# Nanobody variants against an Alosa TERF1-interacting nuclear factor 2 domain protein

The target is the TERF1-interacting nuclear factor 2 N-terminal domain-containing protein from Alosa.

Target sequence, possibly a single domain: MCQTRVKVPVSSLRLWVPPLRLLSAFLWQVAAKRQVTYYTRVEEFVSVVLETVPHLLSAKERVELLLGLRAKFILDLCRKLPSVTLKAMQPHLNKFSKIAESVSIDGSERTTVDAAVRGFVALVQTLLRSPPDRDHFFQDIYPLHYGPTYDTALQILVWKFLSRLEMLLPVPSFHMATLRGFRRVFIFQQCAHLLV

Starting nanobody, numbered sequentially along the chain: QVKLEESGGGSVQAGGSLRLSCAASGHIYGFSIMGWFRQVPGKEREGVARIEINGGEPWYADSVRDRFTISQDNAKNTVYLQMNSLKLEDTAIYYCTLERRNPLFISEVYTVWGQGTQVTVSS

Predicted starting complex, target first:
């Protein structure tokens, strides 16, 4: 549904800045208040922006932010829905793996990313298969490795992303304003559904 | 707690063979790599071999390639190091390792180390 295209006059570009800032404020609130159920919306917005403005984050920052958001979302489902099945979780695990595949990263770092992904998938499968292992994990392991330090690191990455996006506002010239305006309008049109 | 128990070390003549074992027990959730390091006293530890749990091709240091083989037992959380054609320079303390990476902190590795087992190669 983010596929509507609009030609935008230079004078109307100022009209798109408030919707982009509103979306950024919403996504920051999601991260700041650790509203994990909405982390997939942060992931979607980040992904759309990075297809258009790929240099906003490094490859490492991109992979860590996107994998970090989805990993926390998946673990939150496992914690809060004790009867959740592997079948129900499989689409989320598939998307998790696809994030890792979509990032261009050098060969030695590729091996590291692939191991982290397979390790996380195996972890989730264990939690779904074994209630005693799930109980122990969430009691003793989760607070240490996916707790406050993890949440702070995620918030820093989201803030870094949103701050860099904000530096596209205001624009420095009419020519640059027109190019950046089209990118902002296009991104908003592609992702306006995330606001609801 | 995660616990690593190594076995199979000892003394052997050059050209001989040894098989090291390392069993991981306890709460091993999220660990994805098992492997072996070795240390000659007074020198830094060096990687010998490692294997991704339930996947991947093994990795070997150049000094042991084609002589050492790392393998794993599917559900026992045990890794083996078959050491053939042993040389005097293979004399070291061999440590089993178990590694975990967090999806958000991909560059960082959390490593659990075994106590070490002595391998001595004599002429």
């Amino acid at each position: 549904m983010c596929q509507t295209r609009v030609k935008v006059p230079v004078s109307s570009l100022r009209l798109w800045v408030p919707p982009l800032r509103l979306l950024s404020a919403f996504l920051w609130q999601v991260a700041a208040k650790r509203q994990v159920t909405y982390y997939t919306r942060v992931e979607e917005f980040v992904s759309v922006v990075l297809e258009t403005v790929p240099h906003l984050l490094s490859a490492k920052e991109r992979v860590e932010l996107l994998l970090g958001l989805r990993a926390k979302f998946i673990l939150d489902l496992c914690r809060k829905l004790p009867s959740v099945t592997l079948k129900a979780m499989q689409p989320h695990l598939n998307k998790f793996s696809k994030i890792a595949e979509s990032v261009s990263i050098d060969g030695s770092e590729r091996t590291t990313v692939d191991a982290a992904v397979r390790g996380f998938v195996a972890l989730v499968q264990t939690l779904l298969r074994s209630p005693p292992d799930r109980d122990h994990f969430f009691q003793d392991i989760y607070p240490l490795h996916y707790g406050p330090t993890y949440d702070t690191a995620l918030q820093i990455l989201v803030w870094k992303f949103l701050s860099r996006l904000e530096m596209l506002l205001p624009v420095p010239s009419f020519h640059m304003a027109t190019l950046r305006g089209f990118r902002r309008v296009f991104i908003f049109q592609q992702c306006a559904h995330l606001l609801v | 707690q995660v616990k690593l128990e190594e076995s199979g070390g000892g003394s052997v003549q050059a050209g001989g063979s040894l098989r090291l074992s390392c069993a991981a027990s306890g709460h091993i959730y999220g660990f994805s790599i098992m492997g072996w390091f070795r240390q000659v006293p007074g020198k830094e530890r060096e990687g010998v071999a490692r294997i991704e749990i339930n996947g991947g091709e093994p990795w070997y240091a150049d000094s042991v390639r084609d002589r050492f083989t790392i393998s794993q037992d599917n559900a026992k959380n045990t890794v083996y190091l078959q050491m053939n054609s042993l040389k005097l320079e293979d004399t070291a303390i061999y440590y089993c390792t178990l590694e975990r990476r967090n999806p958000l902190f991909i560059s960082e590795v959390y490593t659990v180390w075994g106590q070490g087992t002595q391998v001595t190669v004599s002429s």

All structures and changes in binding described here are computed predictions, not measurements.

1. What do N54F in CDR2 and I106L in CDR3 do to the starting design? They are predicted to strengthen binding greatly. Binder Asn54 has no steady partner, whereas Phe54 rests against target Arg118 and Ala122, plausibly covering nonpolar surface. Leu106 keeps isoleucine's contact and backbone hydrogen bond with target Glu64. Neither change is tested alone, and both enter the running best.

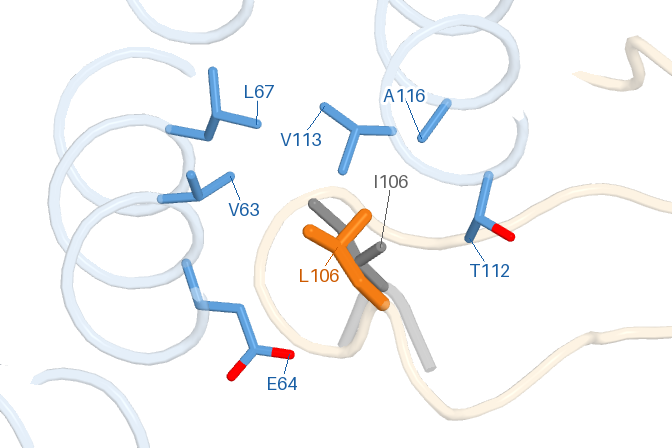
The I106L change, with the old side chain gray, the new one orange, and target residues including Val63, Glu64 and Val113 blue. Throughout, dashed lines are the polar contacts of just the one model drawn; the text goes by what most predictions agree on, which may be fewer bonds.

2. How does the running best respond to F54D with S107G in CDR3? The modelled interaction gets much weaker, and the variant cannot be placed reliably on the target. Aspartate puts a charge where the ring meets target Arg118 and Ala122, while glycine removes the serine that hydrogen-bonds to target Lys60. Either loss could matter.

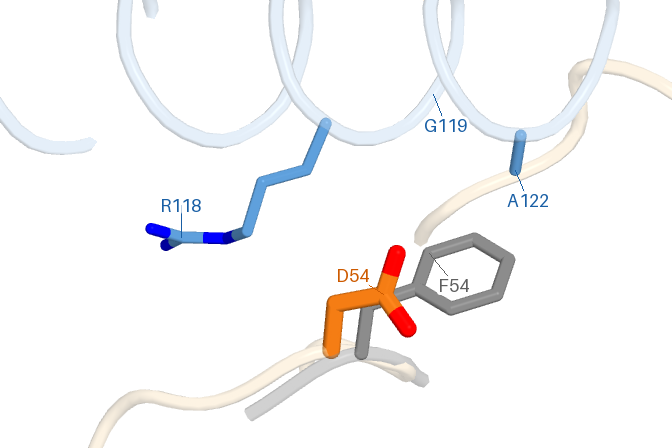
F54D, laid onto the earlier design's pose, beside target Arg118, Gly119 and Ala122.

3. What follows from G30N in CDR1 with R101P and S107N in CDR3? This variant is a far better predicted binder and becomes the running best. Pro101 lies against target Ala116, whereas arginine meets Thr112, and proline may stiffen the loop in a suitable shape. Asn30 only grazes the target, and Asn107 trades the hydrogen bond to target Lys60 for a faint contact. Elsewhere, binder Tyr29 gains hydrogen bonds to the backbone of target Asp133 and Phe137, and binder Arg100 reaches target Ile141, although some contacts with target Ala115 are lost. The credit belongs to the combination.

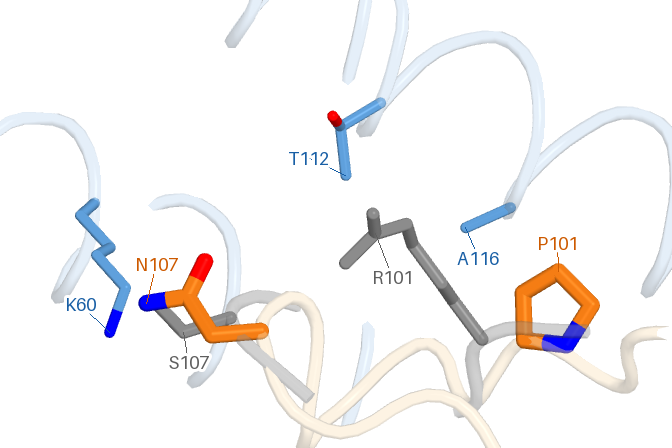
R101P and S107N with target Lys60, Thr112 and Ala116.

4. Do R100N and N102P, both in CDR3, help or hurt? The calculation strongly disfavors them and finds no dependable binding arrangement. In the running best, Arg100 hydrogen-bonds to target His145, while Asn102 bonds to that residue's backbone and lies against target Tyr146 and Tyr150. The shorter Asn100 may not reach, and proline cannot donate a hydrogen bond.

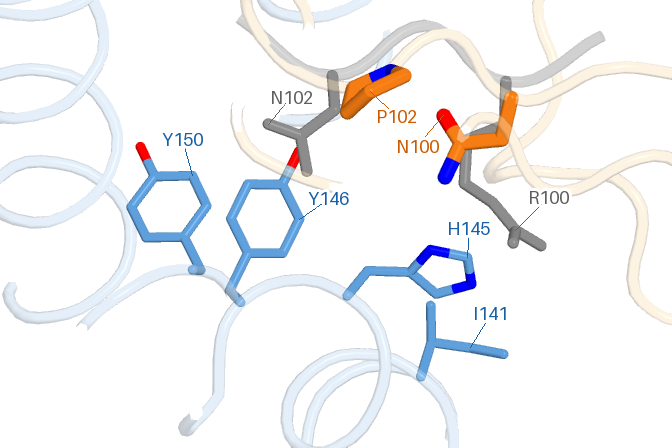
R100N and N102P with target Ile141, His145, Tyr146 and Tyr150.

5. What happens with I33G in CDR1 and L104S in CDR3? Predicted binding weakens sharply, leaving the nanobody's position uncertain. Binder Ile33 only brushes target Ala115, but Leu104 nestles among target Glu64, Gly68, Tyr150, Ala153 and Leu154. A small polar serine in that largely nonpolar site is the likelier cause.

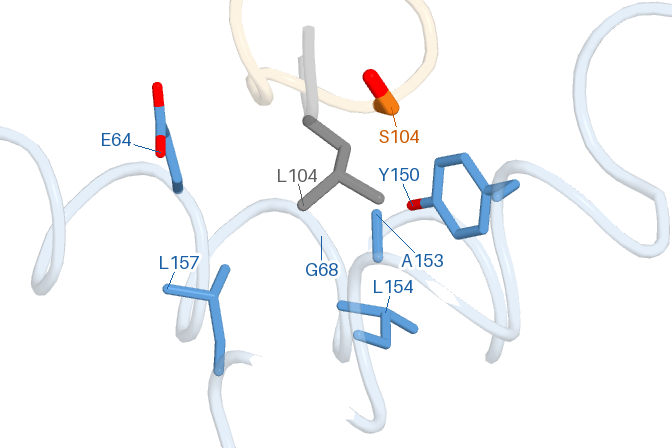
L104S with target Glu64, Gly68, Tyr150, Ala153, Leu154 and Leu157.

6. How do S32T, G56Y and L106R, one in each CDR, fare? They are predicted to be very damaging, and no trustworthy complex emerges. Binder Ser32 and Gly56 skim target Gly119 and Arg118, respectively, so added bulk might crowd them. Leu106 contacts target Glu64 and Val113. Arginine could in principle pair with the glutamate, but may be a poor neighbor for the valine.

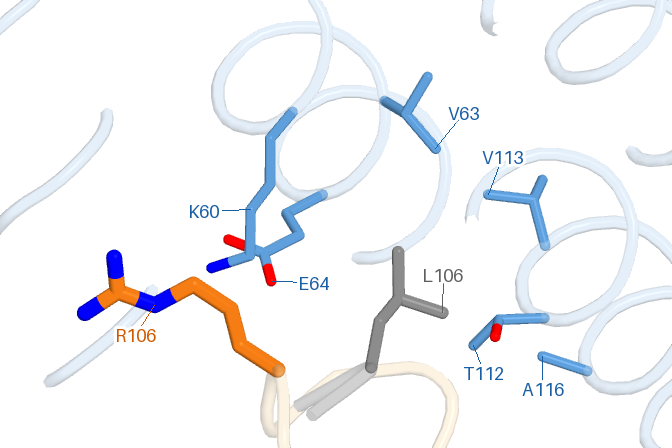
L106R, laid onto the earlier design's pose, near target Lys60, Glu64 and Val113.

7. What is the effect of H27Y in CDR1 with E52Y and F54I in CDR2? The result is a much poorer predicted binder with no reliable placement. Tyrosine cannot reproduce the salt bridge from binder Glu52 to target Arg118, which offers one explanation. The variant also replaces His27 beside target His136 and Phe54 beside target Ala122, so the causes cannot be separated.

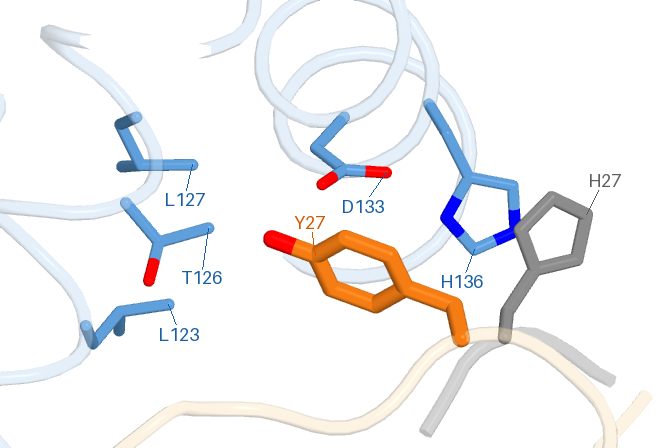
H27Y, laid onto the earlier design's pose, near target Thr126, Asp133 and His136.

8. Where does pairing R100F with N102T in CDR3 lead? It is predicted to weaken binding greatly. Phe100 still meets target Ile141 and His145, but lacks arginine's hydrogen bond. Thr102 only grazes target His145, giving up asparagine's bond to its backbone and the contacts with target Tyr146 and Tyr150. The nanobody shifts, and its Phe31 gains contacts as its Tyr29 loses some. Nonpolar contact seems a poor substitute for these polar links.

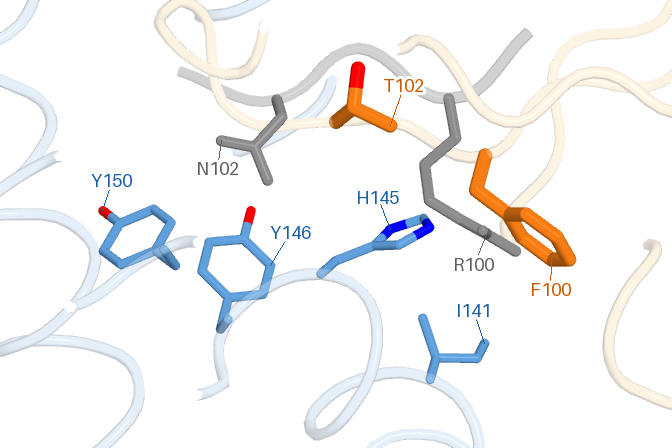
R100F and N102T with target Ile141, His145, Tyr146 and Tyr150.

9. What if L104S comes with G55I in CDR2? The modelled interaction becomes far weaker. Ile55 makes fuller contact with target Arg118, but Ser104 meets only target Leu67 in place of leucine's broad site. The nanobody moves, and its Asn102 loses the bond to target His145. Two poor variants sharing L104S suggest that the leucine matters, though neither isolates it.

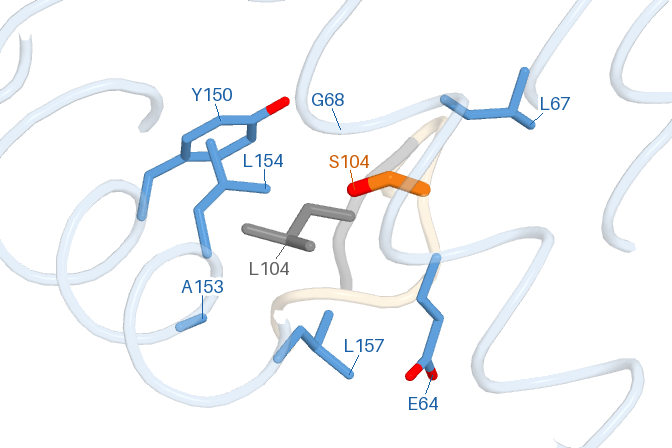
L104S with target residues including Leu67, Tyr150, Ala153 and Leu154.

10. How does S32H in CDR1 work out alongside P103W and L104V in CDR3? The set is heavily disfavored by the calculation. His32 contacts target Ala116 and Gly119. Trp103 keeps proline's target partners, Leu67, Ala71, Phe96, Phe120 and Tyr146, and adds Ala116 and a hydrogen bond to the Leu67 backbone. However, Val104 retains only target Tyr150, and binder Asn102 loses its bond to target His145. The bulky ring may displace the loop while valine underfills its site.

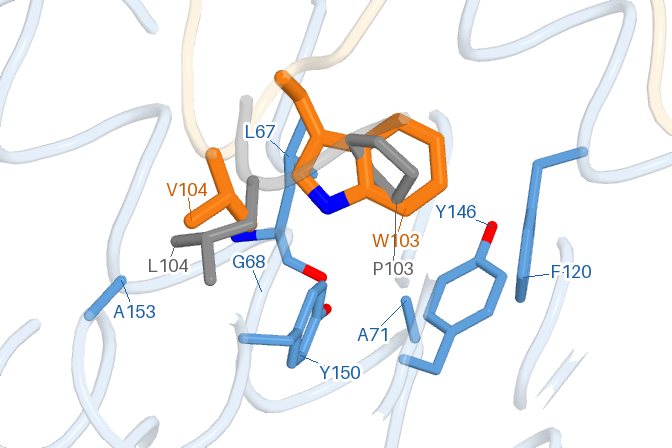
P103W and L104V with target residues including Leu67, Phe120, Tyr146 and Tyr150.

11. What comes of G55P in CDR2 with P103K and F105T in CDR3? Expected binding falls steeply, and the complex is too uncertain to interpret. Lysine would bring a charge into the hydrophobic pocket that holds binder Pro103. Threonine removes the ring lying along target Thr149, Tyr150 and Ala153. Both are plausible costs, and proline may also distort CDR2 near target Arg118.

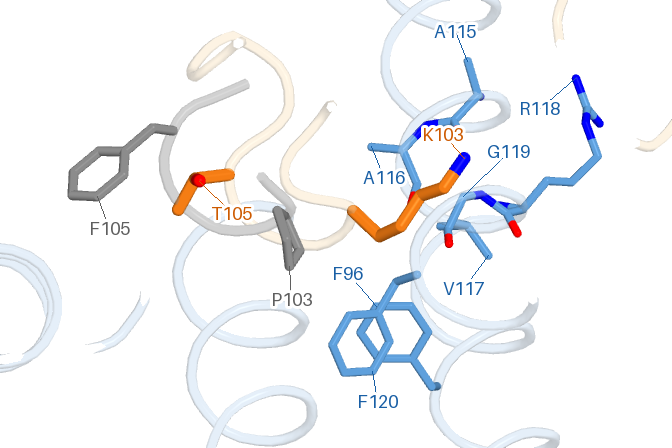
P103K and F105T, laid onto the earlier design's pose, with target residues including Phe96, Ala116 and Phe120.

12. Which way do the adjacent CDR3 changes F105G, L106I and N107G move the prediction? They give a far poorer predicted binder. Ile106 spreads over more target surface and forms backbone hydrogen bonds with target Lys60 and Glu64. Yet the glycines hardly engage the target, the Phe105 ring is gone, and binder Asn102 loses its links to target His145 and Tyr146. Lost aromatic contact and a floppier loop probably outweigh the gains.

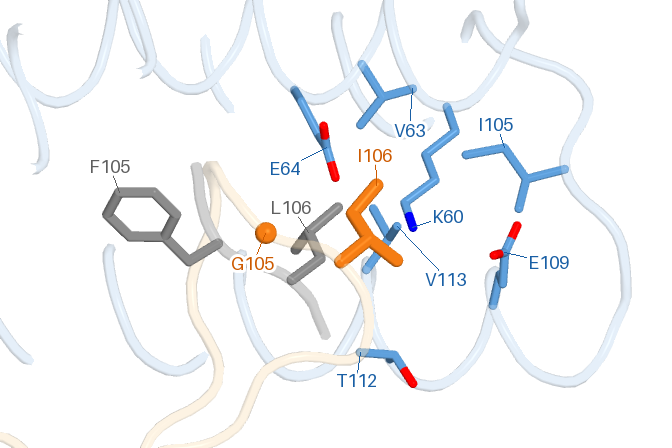
F105G and L106I with target residues including Lys60, Val63, Glu64 and Val113.

13. What does I33H in CDR1 do together with R100Y and N107Y in CDR3? The combination is predicted to be highly damaging. His33 stays marginal at target Ala115, while Tyr107 settles against target Lys60, Glu64 and Glu109. Tyr100 touches target His145 without arginine's hydrogen bond, and binder Tyr29 loses its bond to the backbone of target Phe137. These losses may matter, but with gains elsewhere too, the contacts do not fully explain the drop.

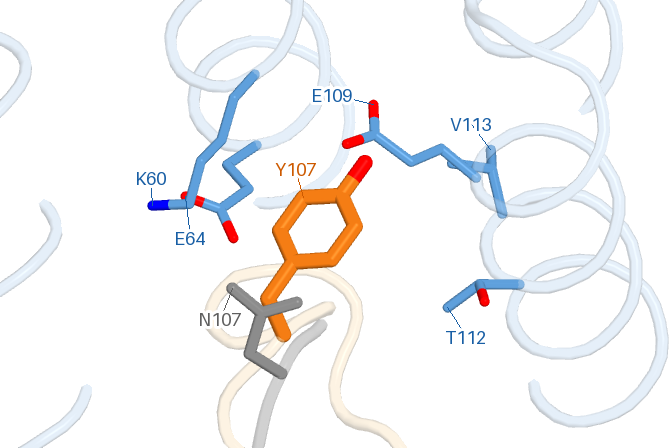
N107Y with target Lys60, Glu64, Glu109, Thr112 and Val113.

14. How does a variant with I33S in CDR1 and P101D and L104F in CDR3 compare? Its modelled interaction is much weaker, with no clear binding position. Aspartate replaces a rigid proline with a charge beside target Ala116, and phenylalanine may fit poorly in leucine's site by target Gly68 and Ala153. Binder Ile33 has little direct contact to lose, though it could support the loops.

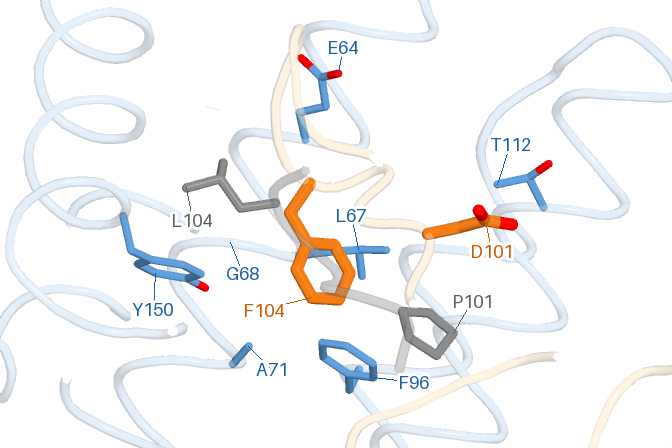
P101D and L104F with target residues including Glu64, Gly68, Thr112 and Tyr150.

15. What results from N30K in CDR1 with L106G and N107S in CDR3? The calculation strongly disfavors this variant and cannot place it with confidence. Binder Asn30 lightly touches target Leu123 and Ile141, and Asn107 just reaches target Lys60. Removing the leucine side chain beside target Glu64 and Val113 is therefore the clearest suspect, though it is not tested alone.

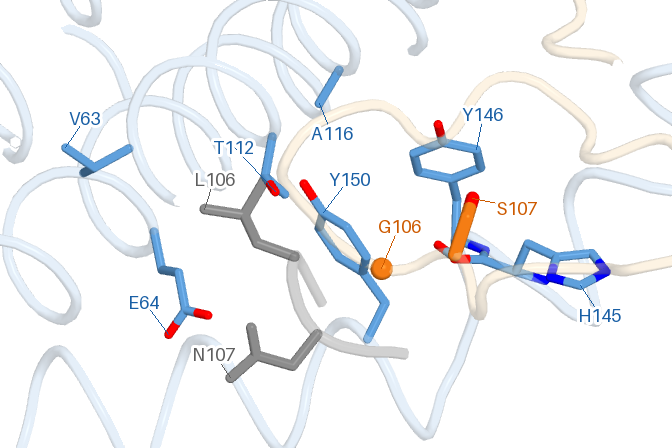
L106G and N107S, laid onto the earlier design's pose, with target residues including Val63, Glu64 and Thr112.

The best design overall is variant 3, which carries G30N, N54F, R101P, I106L and S107N. It is a far better predicted binder than the start, and its interface is modelled with confidence.

Final sequence: QVKLEESGGGSVQAGGSLRLSCAASGHIYNFSIMGWFRQVPGKEREGVARIEIFGGEPWYADSVRDRFTISQDNAKNTVYLQMNSLKLEDTAIYYCTLERPNPLFLNEVYTVWGQGTQVTVSS

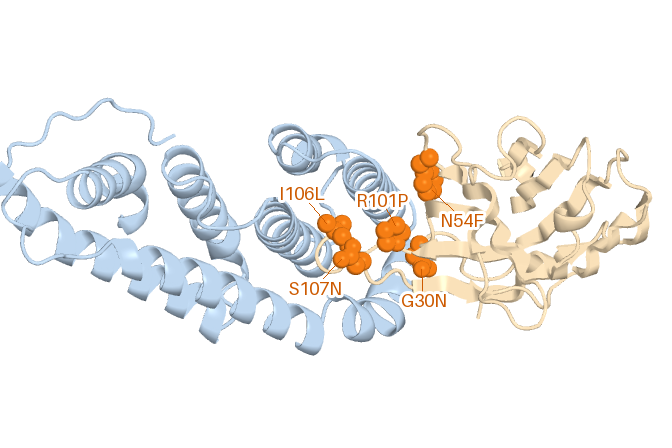
The whole final complex, with the target pale blue, the binder pale orange, and side chains that differ from the start as orange spheres.

The predictions favor a binder whose CDR3 fits nonpolar side chains against the target's helices, although grouped changes make each position's preference an inference. Binder Pro103 fills the pocket around target Phe96 and Phe120, Leu104 and Phe105 cover target Tyr150 and Ala153, and Pro101 and Leu106 meet target Ala116 and Val113, respectively. Beside this core, hydrogen-bond donors at binder Arg100 and Asn102 hold target His145. The other loops supply aromatic Tyr29, bonded to target Asp133, His136 and Phe137, acidic Glu52 opposite target Arg118, and hydrophobic Phe54 against target Ala122.

The predictions disfavor variants that put charges at these nonpolar sites, resize binder Pro103 or Leu104, introduce glycine into CDR3, or give up the polar links to target His145 or Arg118. Added contacts are not enough in variants that disturb this arrangement.